# Tuning a minibinder against a tetratricopeptide repeat protein

The surface this binder covers lies mostly on the first helices of a tetratricopeptide repeat protein, where a patch of leucines is bordered by charged side chains and loops. The binder has 76 residues and meets that surface with its first and third helices.

Target sequence: MTTTLIANLEKLLGGPRDGALLRYSLGNEYLKAGSFEQAAIHLREAVERDGRYSAAWKLLGKALNESGRSAEALAAYEQGIVVAEARGDLQAVREMRVFARRLRRQLPAVEP

Starting binder: SRREELERRFERLERAIQRAFEALERNPGSEEARRAVEEARSLARELEEIGLDSEEDILFREFLLEMAARVERRLR

Modelled complex:
Amino acid sequence: MTTTLIANLEKLLGGPRDGALLRYSLGNEYLKAGSFEQAAIHLREAVERDGRYSAAWKLLGKALNESGRSAEALAAYEQGIVVAEARGDLQAVREMRVFARRLRRQLPAVEP
Amino acid sequence: SRREELERRFERLERAIQRAFEALERNPGSEEARRAVEEARSLARELEEIGLDSEEDILFREFLLEMAARVERRLR
Repeated sequence: MTTTLIANLEKLLGGPRDGALLRYSLGNEYLKAGSFEQAAIHLREAVERDGRYSAAWKLLGKALNESGRSAEALAAYEQGIVVAEARGDLQAVREMRVFARRLRRQLPAVEP
Repeated sequence: SRREELERRFERLERAIQRAFEALERNPGSEEARRAVEEARSLARELEEIGLDSEEDILFREFLLEMAARVERRLR
């Protein structure tokens, strides 16, 4: 991973160039580096900027799950399925359904 | 205006890169992926020729050019 790419992308945050692709790319770099909390922060920003970005929803779910936030990961995958269905991206739908089903089996059904 | 044209060029390249990443993820060997990567490469080359005078625009171009290079490398 190049620290120069991350540093340059971070200079653009908060400005007019702070769009979905930039946040997706920054999140992906952190995900590759194993920085799952940082990845989730940026990938959530990506889907907020473009809610129809199926790939970003999938990576957000992955980052949240890897950081131990399984309930949030499930919610991200479920929203990703909705948007992928609306776009007709059947492969993304099938893939995220597998991830969501696995998480549903793991999560407690009751919150005190 | 020249500013509006630059913004459209940035937007076109950004969208082409997005399509390319999505297509490569679904099926790296697909015609969809190849077409999307070629579009991004063509738009990136055009963008390289434009003179830019703000750090923000220069950094954003560098970002888009790097992403275009990444999708091209993944195409094989």

Every structure and binding outcome here is a computational prediction, not a measurement. Each mutant is compared with its parent, the best design so far. Residues belong to the binder unless marked as the target's.

## Ile17Ala+Phe63Tyr

Q: How does Ile17Ala+Phe63Tyr change predicted binding?

A: It erodes predicted binding. Ile17, in helix 1, rests against target Leu21, which alanine hardly reaches. Phe63, in helix 3, sits among target Leu9, Leu21, Leu22 and Ser25. Tyrosine keeps the leucine contacts and hydrogen-bonds to the backbone of target Leu21 and Leu22, but loses target Ser25. Either thinner packing or a hydroxyl in a greasy site could outweigh those bonds. The starting design remains the parent.

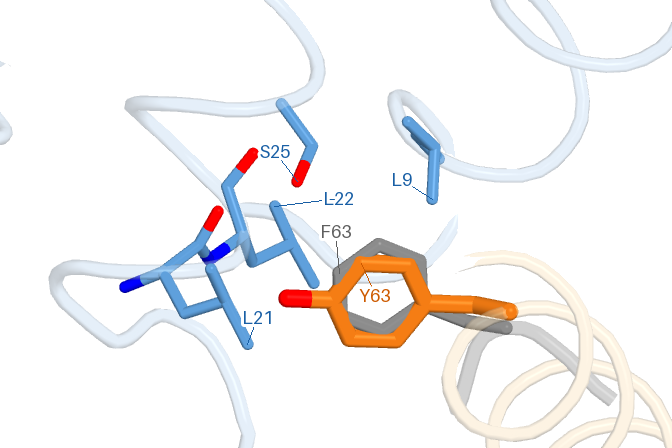
Phe63Tyr beside target Leu9, Leu21, Leu22 and Ser25, with the old side chain gray, the new one orange and target residues blue. Throughout, dashed lines are the polar contacts of just the one model drawn; the text goes by what most predictions agree on, which may be fewer bonds.

## Glu25Ser+Glu38Ala

Q: Would Glu25Ser+Glu38Ala be expected to bind less well than the parent?

A: No, it is predicted to bind better. Position 25, in helix 1, trades a salt bridge with target Lys58 for a hydrogen bond to target Asp89. A neutral hydroxyl plausibly suits that acidic neighbor better than glutamate does. Position 38, in helix 2, has no lasting target contact either way, though alanine could steady the helix. Both mutations carry forward.

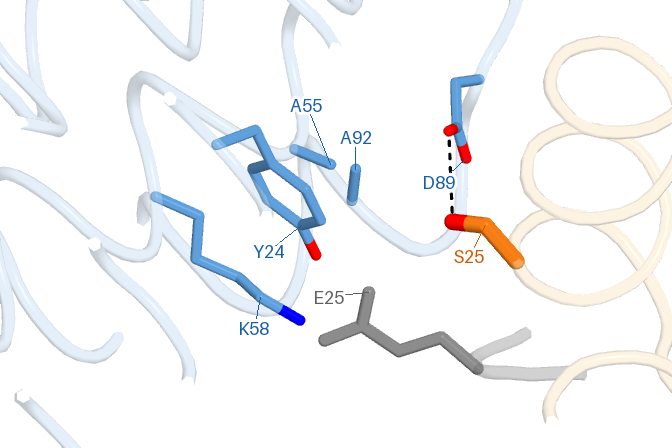
Glu25Ser with target Lys58, Asp89 and their neighbors.

## Glu14Thr+Leu64Arg

Q: Is predicted binding enhanced by Glu14Thr+Leu64Arg?

A: No, it is greatly diminished, and the mutant has no reliable modelled pose. In the parent, Glu14 in helix 1 lies against target Leu21, while Leu64 in helix 3 only grazes it. Arginine may bring charge into a hydrophobic spot, and threonine is a poorer helix former, but these explanations are tentative.

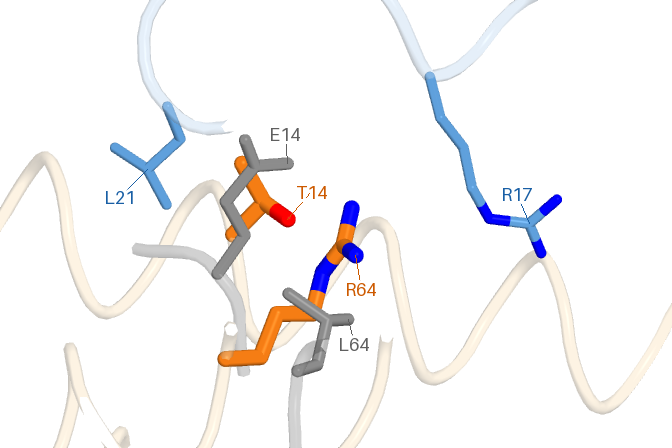
Glu14Thr and Leu64Arg near target Arg17 and Leu21.

## Glu7Asp+Ser25Tyr

Q: What does Glu7Asp+Ser25Tyr do to predicted binding?

A: It leaves predicted binding about as is. The shorter acid at position 7, in helix 1, keeps the salt bridge with target Arg17. Tyr25 gives up serine's bond to target Asp89, but lies against target Lys58, Ala92 and Glu95 and hydrogen-bonds to that glutamate. One acidic partner seems to substitute for another. The parent keeps Ser25.

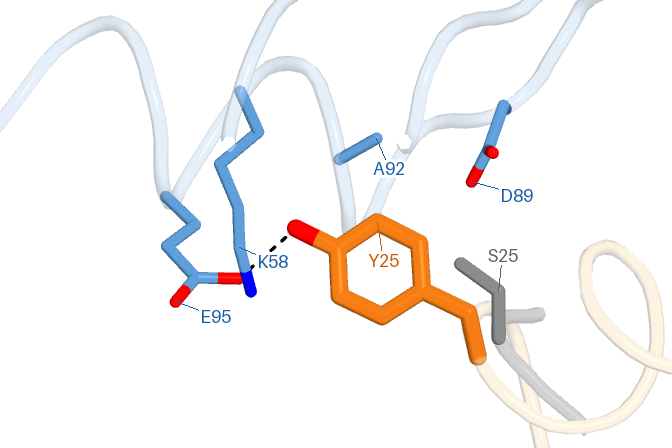
Ser25Tyr among target Lys58, Asp89, Ala92 and Glu95.

## Glu7Tyr+Leu59Met

Q: Would Glu7Tyr+Leu59Met bind less well than the parent in the predictions?

A: Yes, it is predicted to bind less well. Tyr7 touches target Arg17 but cannot form glutamate's salt bridge, and Asp57 loses its own bridge to that arginine. In helix 3, Met59 keeps leucine's contacts with target Asn8 and Lys11 but drops target Leu12. The lost charge pairing is a plausible cause, though the mutations are not separated.

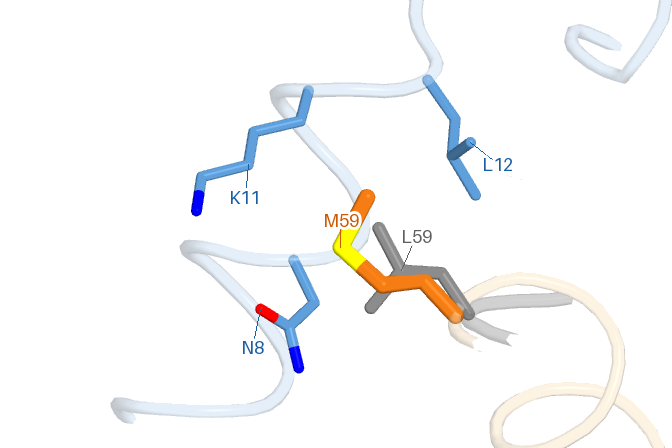
Leu59Met beside target Asn8, Lys11 and Leu12.

## Glu7Asp+Glu55Asp

Q: Does Glu7Asp+Glu55Asp enhance modelled binding?

A: No, modelled binding is essentially unaltered. Asp7 again pairs with target Arg17. Shortening Glu55, in helix 3, breaks its salt bridge with target Lys11, and Glu56 slips off target Arg17. The lysine bridge therefore looks dispensable, as exposed charge pairs often are. Neither mutation is kept.

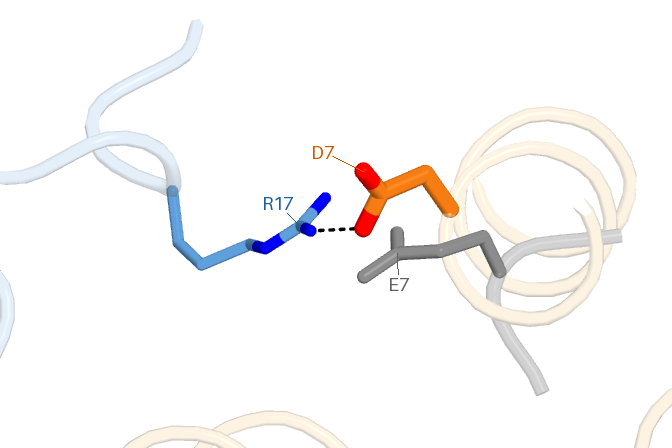
Glu7Asp next to target Arg17.

## Gln18Leu+Glu66Ala

Q: How is Gln18Leu+Glu66Ala expected to affect binding?

A: It leaves predicted binding much as it was. Gln18, in helix 1, leans on target Leu21, and leucine extends that contact to target Tyr53. Position 66, in helix 3, makes no consistent target contact before or after, while Glu56 loses touch with target Pro16. The added hydrophobic contact brings no evident net gain, and the parent stands.

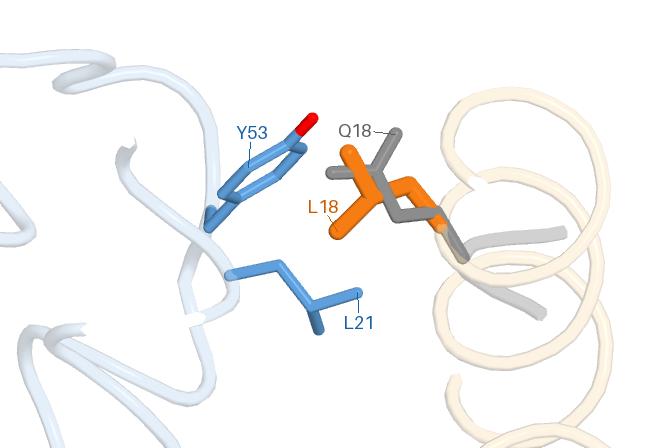
Gln18Leu with target Leu21 and Tyr53.

## Ile17Thr+Asp57Glu

Q: Is Ile17Thr+Asp57Glu predicted to bind less well than the parent?

A: Yes, predicted binding is weaker. Threonine still meets target Leu21, but with a smaller, more polar side chain. In helix 3, Asp57's salt bridge with target Arg17 dwindles to a glancing contact with glutamate, although Glu56 picks up a bridge there. Both Ile17 replacements fare worse, suggesting that hydrophobic bulk helps, but neither comes alone.

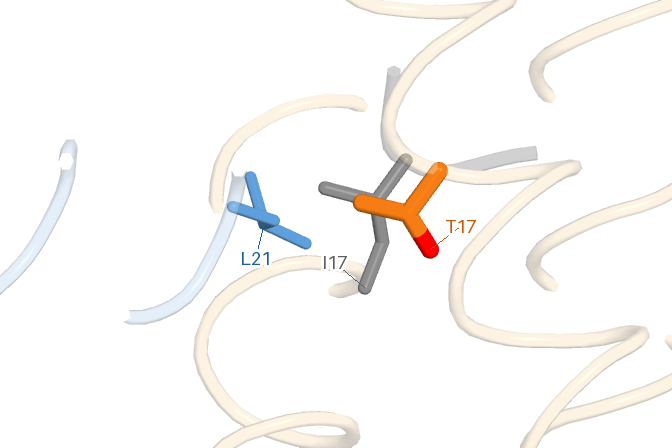
Ile17Thr against target Leu21.

## Glu22Gln+Leu59Ala

Q: Is binding enhanced in the Glu22Gln+Leu59Ala model?

A: No, predicted binding is about the same. Position 22, in helix 1, swaps a salt bridge with target Arg87 for a hydrogen bond to it. Ala59 keeps target Leu12 but no longer reaches target Asn8 or Lys11. Either both changes matter little, or a gain offsets a loss. The parent is unchanged.

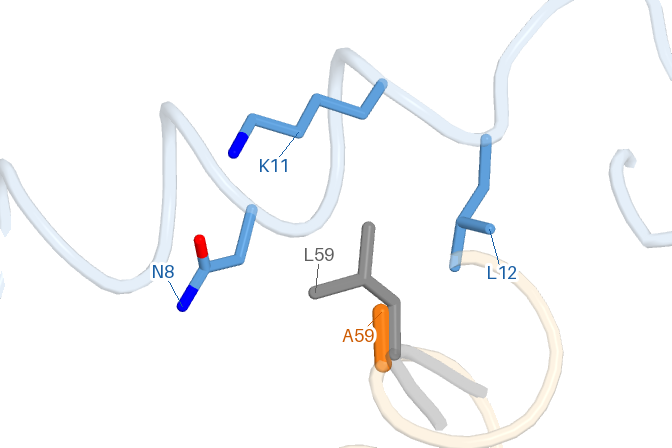
Leu59Ala near target Asn8, Lys11 and Leu12.

## Glu14Met+Met67Gln

Q: What effect does Glu14Met+Met67Gln have on computed binding?

A: It leaves computed binding roughly as is. Met14 only brushes target Leu21, where glutamate sat more snugly. In helix 3, Met67 grazes target Ser25, and glutamine grazes both that serine and target Leu21. Such light contacts seem to tolerate a change of polarity, and position 14 apparently needs no charge. Neither mutation is kept.

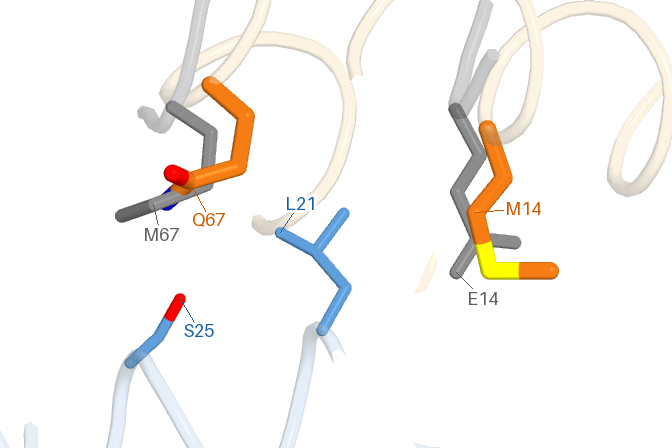
Met67Gln and Glu14Met near target Leu21 and Ser25.

## Glu55Arg+Arg70Met

Q: Would Glu55Arg+Arg70Met be expected to trail the parent in binding?

A: Yes, it is predicted to bind far less well. Arg55 puts a positive charge beside target Lys11, turning attraction into likely repulsion. Arg70, in helix 3, forms a salt bridge with target Glu29 despite the nearby target Lys32, whereas methionine scarcely meets the glutamate. Since Asp55 gave up the lysine bridge without apparent cost, the new repulsion or the loss of Arg70 is the likelier cause.

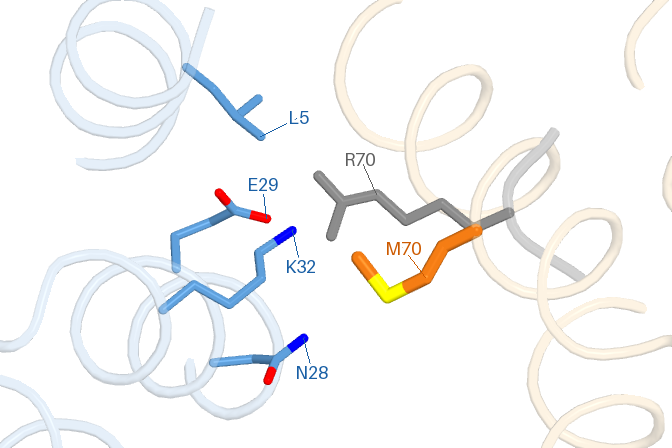
Arg70Met with target Leu5, Asn28, Glu29 and Lys32.

## Phe60Ile+Leu64Lys

Q: Does Phe60Ile+Leu64Lys enhance predicted binding?

A: No, predicted binding falls sharply, with no dependable pose to inspect. The parent's Phe60, in helix 3, spans target Leu12 and Arg17, and isoleucine lacks the broad ring that suits both. Lys64 again places charge near target Leu21. Either change could be responsible.

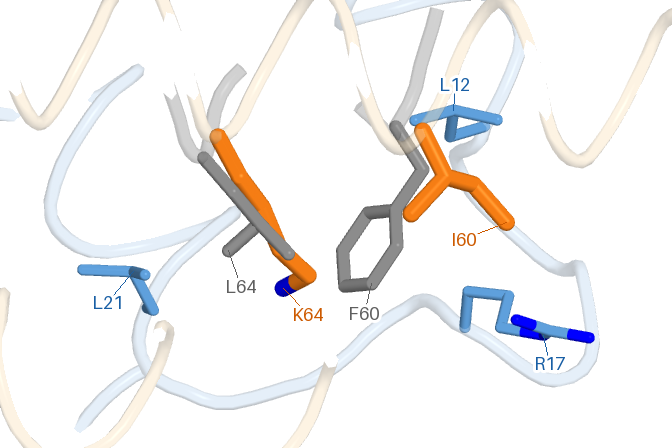
Phe60Ile and Leu64Lys near target Leu12, Arg17 and Leu21.

## Phe10Thr+Ser25Ala

Q: How does Phe10Thr+Ser25Ala alter modelled binding?

A: It erodes modelled binding. Phe10, in helix 1, lies against target Arg17. Threonine offers a hydrogen bond instead, and Glu7's salt bridge to that arginine disappears. Ala25, lacking a hydroxyl, loses the bond to target Asp89. With both sites disturbed, the cost cannot be assigned to one.

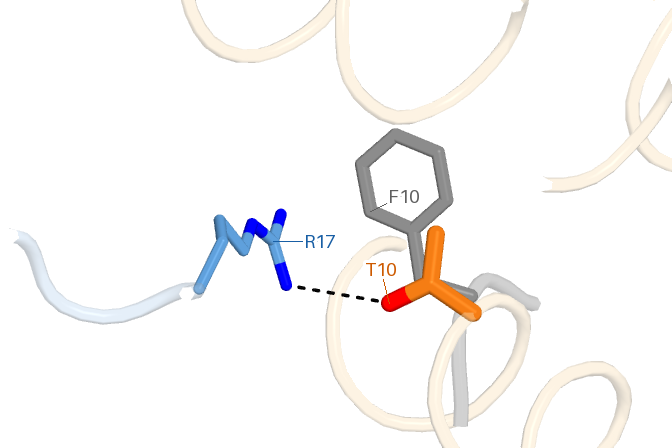
Phe10Thr beside target Arg17.

## Glu22Gln+Asn27Asp

Q: Would Glu22Gln+Asn27Asp have weaker predicted binding than the parent?

A: No, its predicted binding is better. Gln22 again replaces the salt bridge to target Arg87 with a hydrogen bond. Position 27, in the loop after helix 1, has no persistent target contact as either residue. Glu22Gln brought no gain alongside Leu59Ala, so Asp27 may help indirectly, or Ala59 may have masked a benefit. The contacts do not settle it. This mutant becomes the parent.

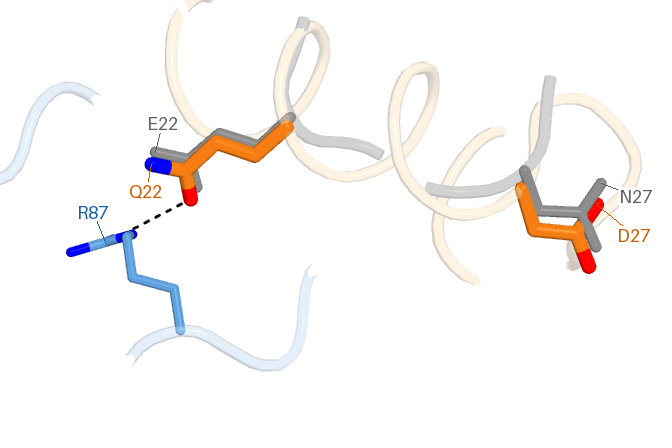
Glu22Gln and Asn27Asp, with target Arg87.

## Gln22Glu+Arg70Gln

Q: Is computed binding enhanced by Gln22Glu+Arg70Gln?

A: No, it is greatly diminished. Glu22 restores the salt bridge with target Arg87, while Gln70 loses the one with target Glu29 and makes only faint contact there. Earlier parents carried Glu22 without so large a penalty, and both mutants lacking Arg70 fall steeply. That points to the arginine's charge and reach.

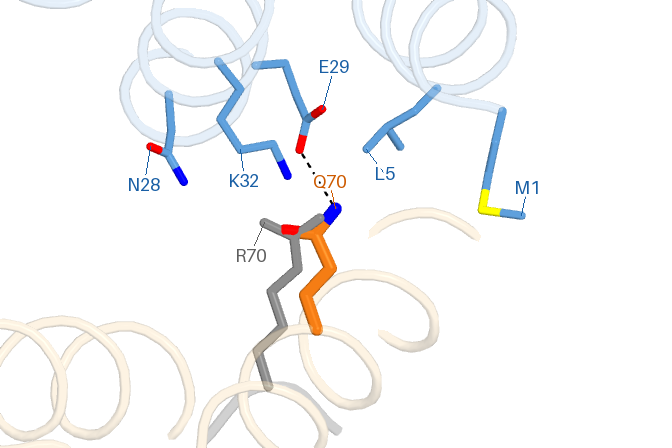
Arg70Gln with target Asn28, Glu29, Lys32 and their neighbors.

## Glu14Leu+Phe60Gln

Q: What does Glu14Leu+Phe60Gln mean for predicted binding?

A: It erodes predicted binding severely, leaving no trustworthy pose. Leucine replaces the glutamate beside target Leu21, and polar glutamine replaces the ring against target Leu12 and Arg17. Position 14 tolerated methionine, whereas both Phe60 replacements accompany large drops, so the missing ring is the stronger suspect.

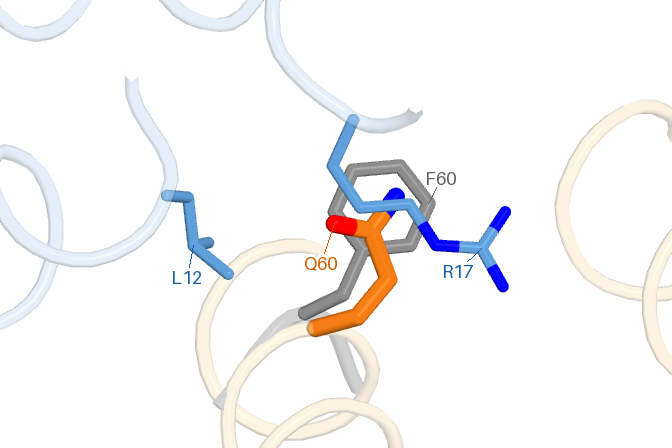
Phe60Gln, laid onto the parent's pose, with target Leu12 and Arg17.

## Gln18Leu+Leu64Phe

Q: Would Gln18Leu+Leu64Phe be predicted to bind less well than the parent?

A: Yes, its predicted binding is much weaker. Leu18 again adds target Tyr53 to its contact with target Leu21, and Phe64 presses on the leucine that Leu64 only skims. These fuller contacts do not explain the drop. Gln18Leu appeared harmless earlier, which casts suspicion on position 64. Arginine, lysine and phenylalanine there all accompany large losses, perhaps because leucine's shape fits the binder's own core.

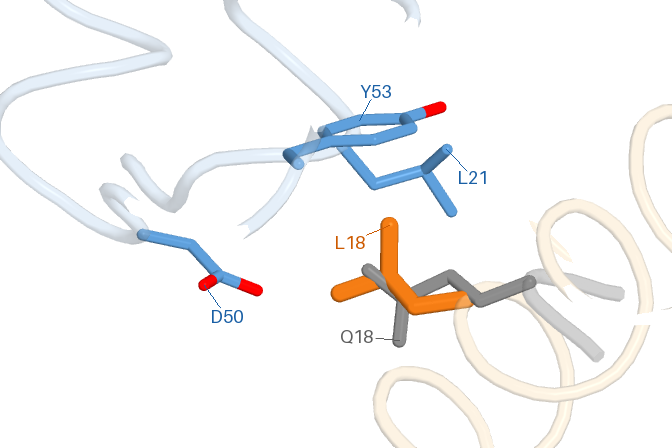
Gln18Leu among target Leu21, Asp50 and Tyr53.

## The resulting binder

The best design is Glu22Gln+Glu25Ser+Asn27Asp+Glu38Ala. It is predicted to bind better than the starting design, and its interface is modelled with confidence.

Final sequence: SRREELERRFERLERAIQRAFQALSRDPGSEEARRAVAEARSLARELEEIGLDSEEDILFREFLLEMAARVERRLR

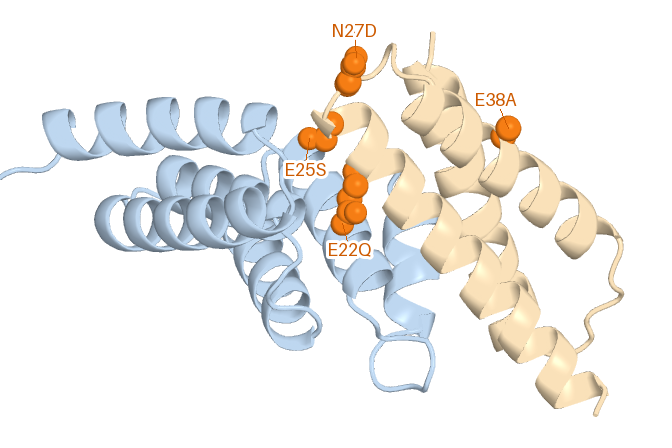
The whole final complex, with the target pale blue, the binder pale orange and the side chains that differ from the start as orange spheres.

## What this target wants

The mutations come in pairs, so preferences at single positions are inferences. The predictions favor a hydrophobic center, with Phe60 against target Leu12 and Arg17, Phe63 among the target's leucines, isoleucine at 17 and leucine at 64. Around target Arg17, they favor Phe10, Asp57 and either acid at 7. Arg70, paired with target Glu29, appears to be the key charge at the edge.

Near target Asp89, the predictions favor a hydroxyl at 25, with serine and tyrosine about equal. Gln22, facing target Arg87, does best alongside Asp27. Positions 18, 59, 66 and 67 look more forgiving.

The changes to avoid, on these predictions, are removing the ring at 60, neutralizing Arg70, putting charge or an aromatic ring at 64, shrinking Ile17 and possibly placing a positive residue beside target Lys11.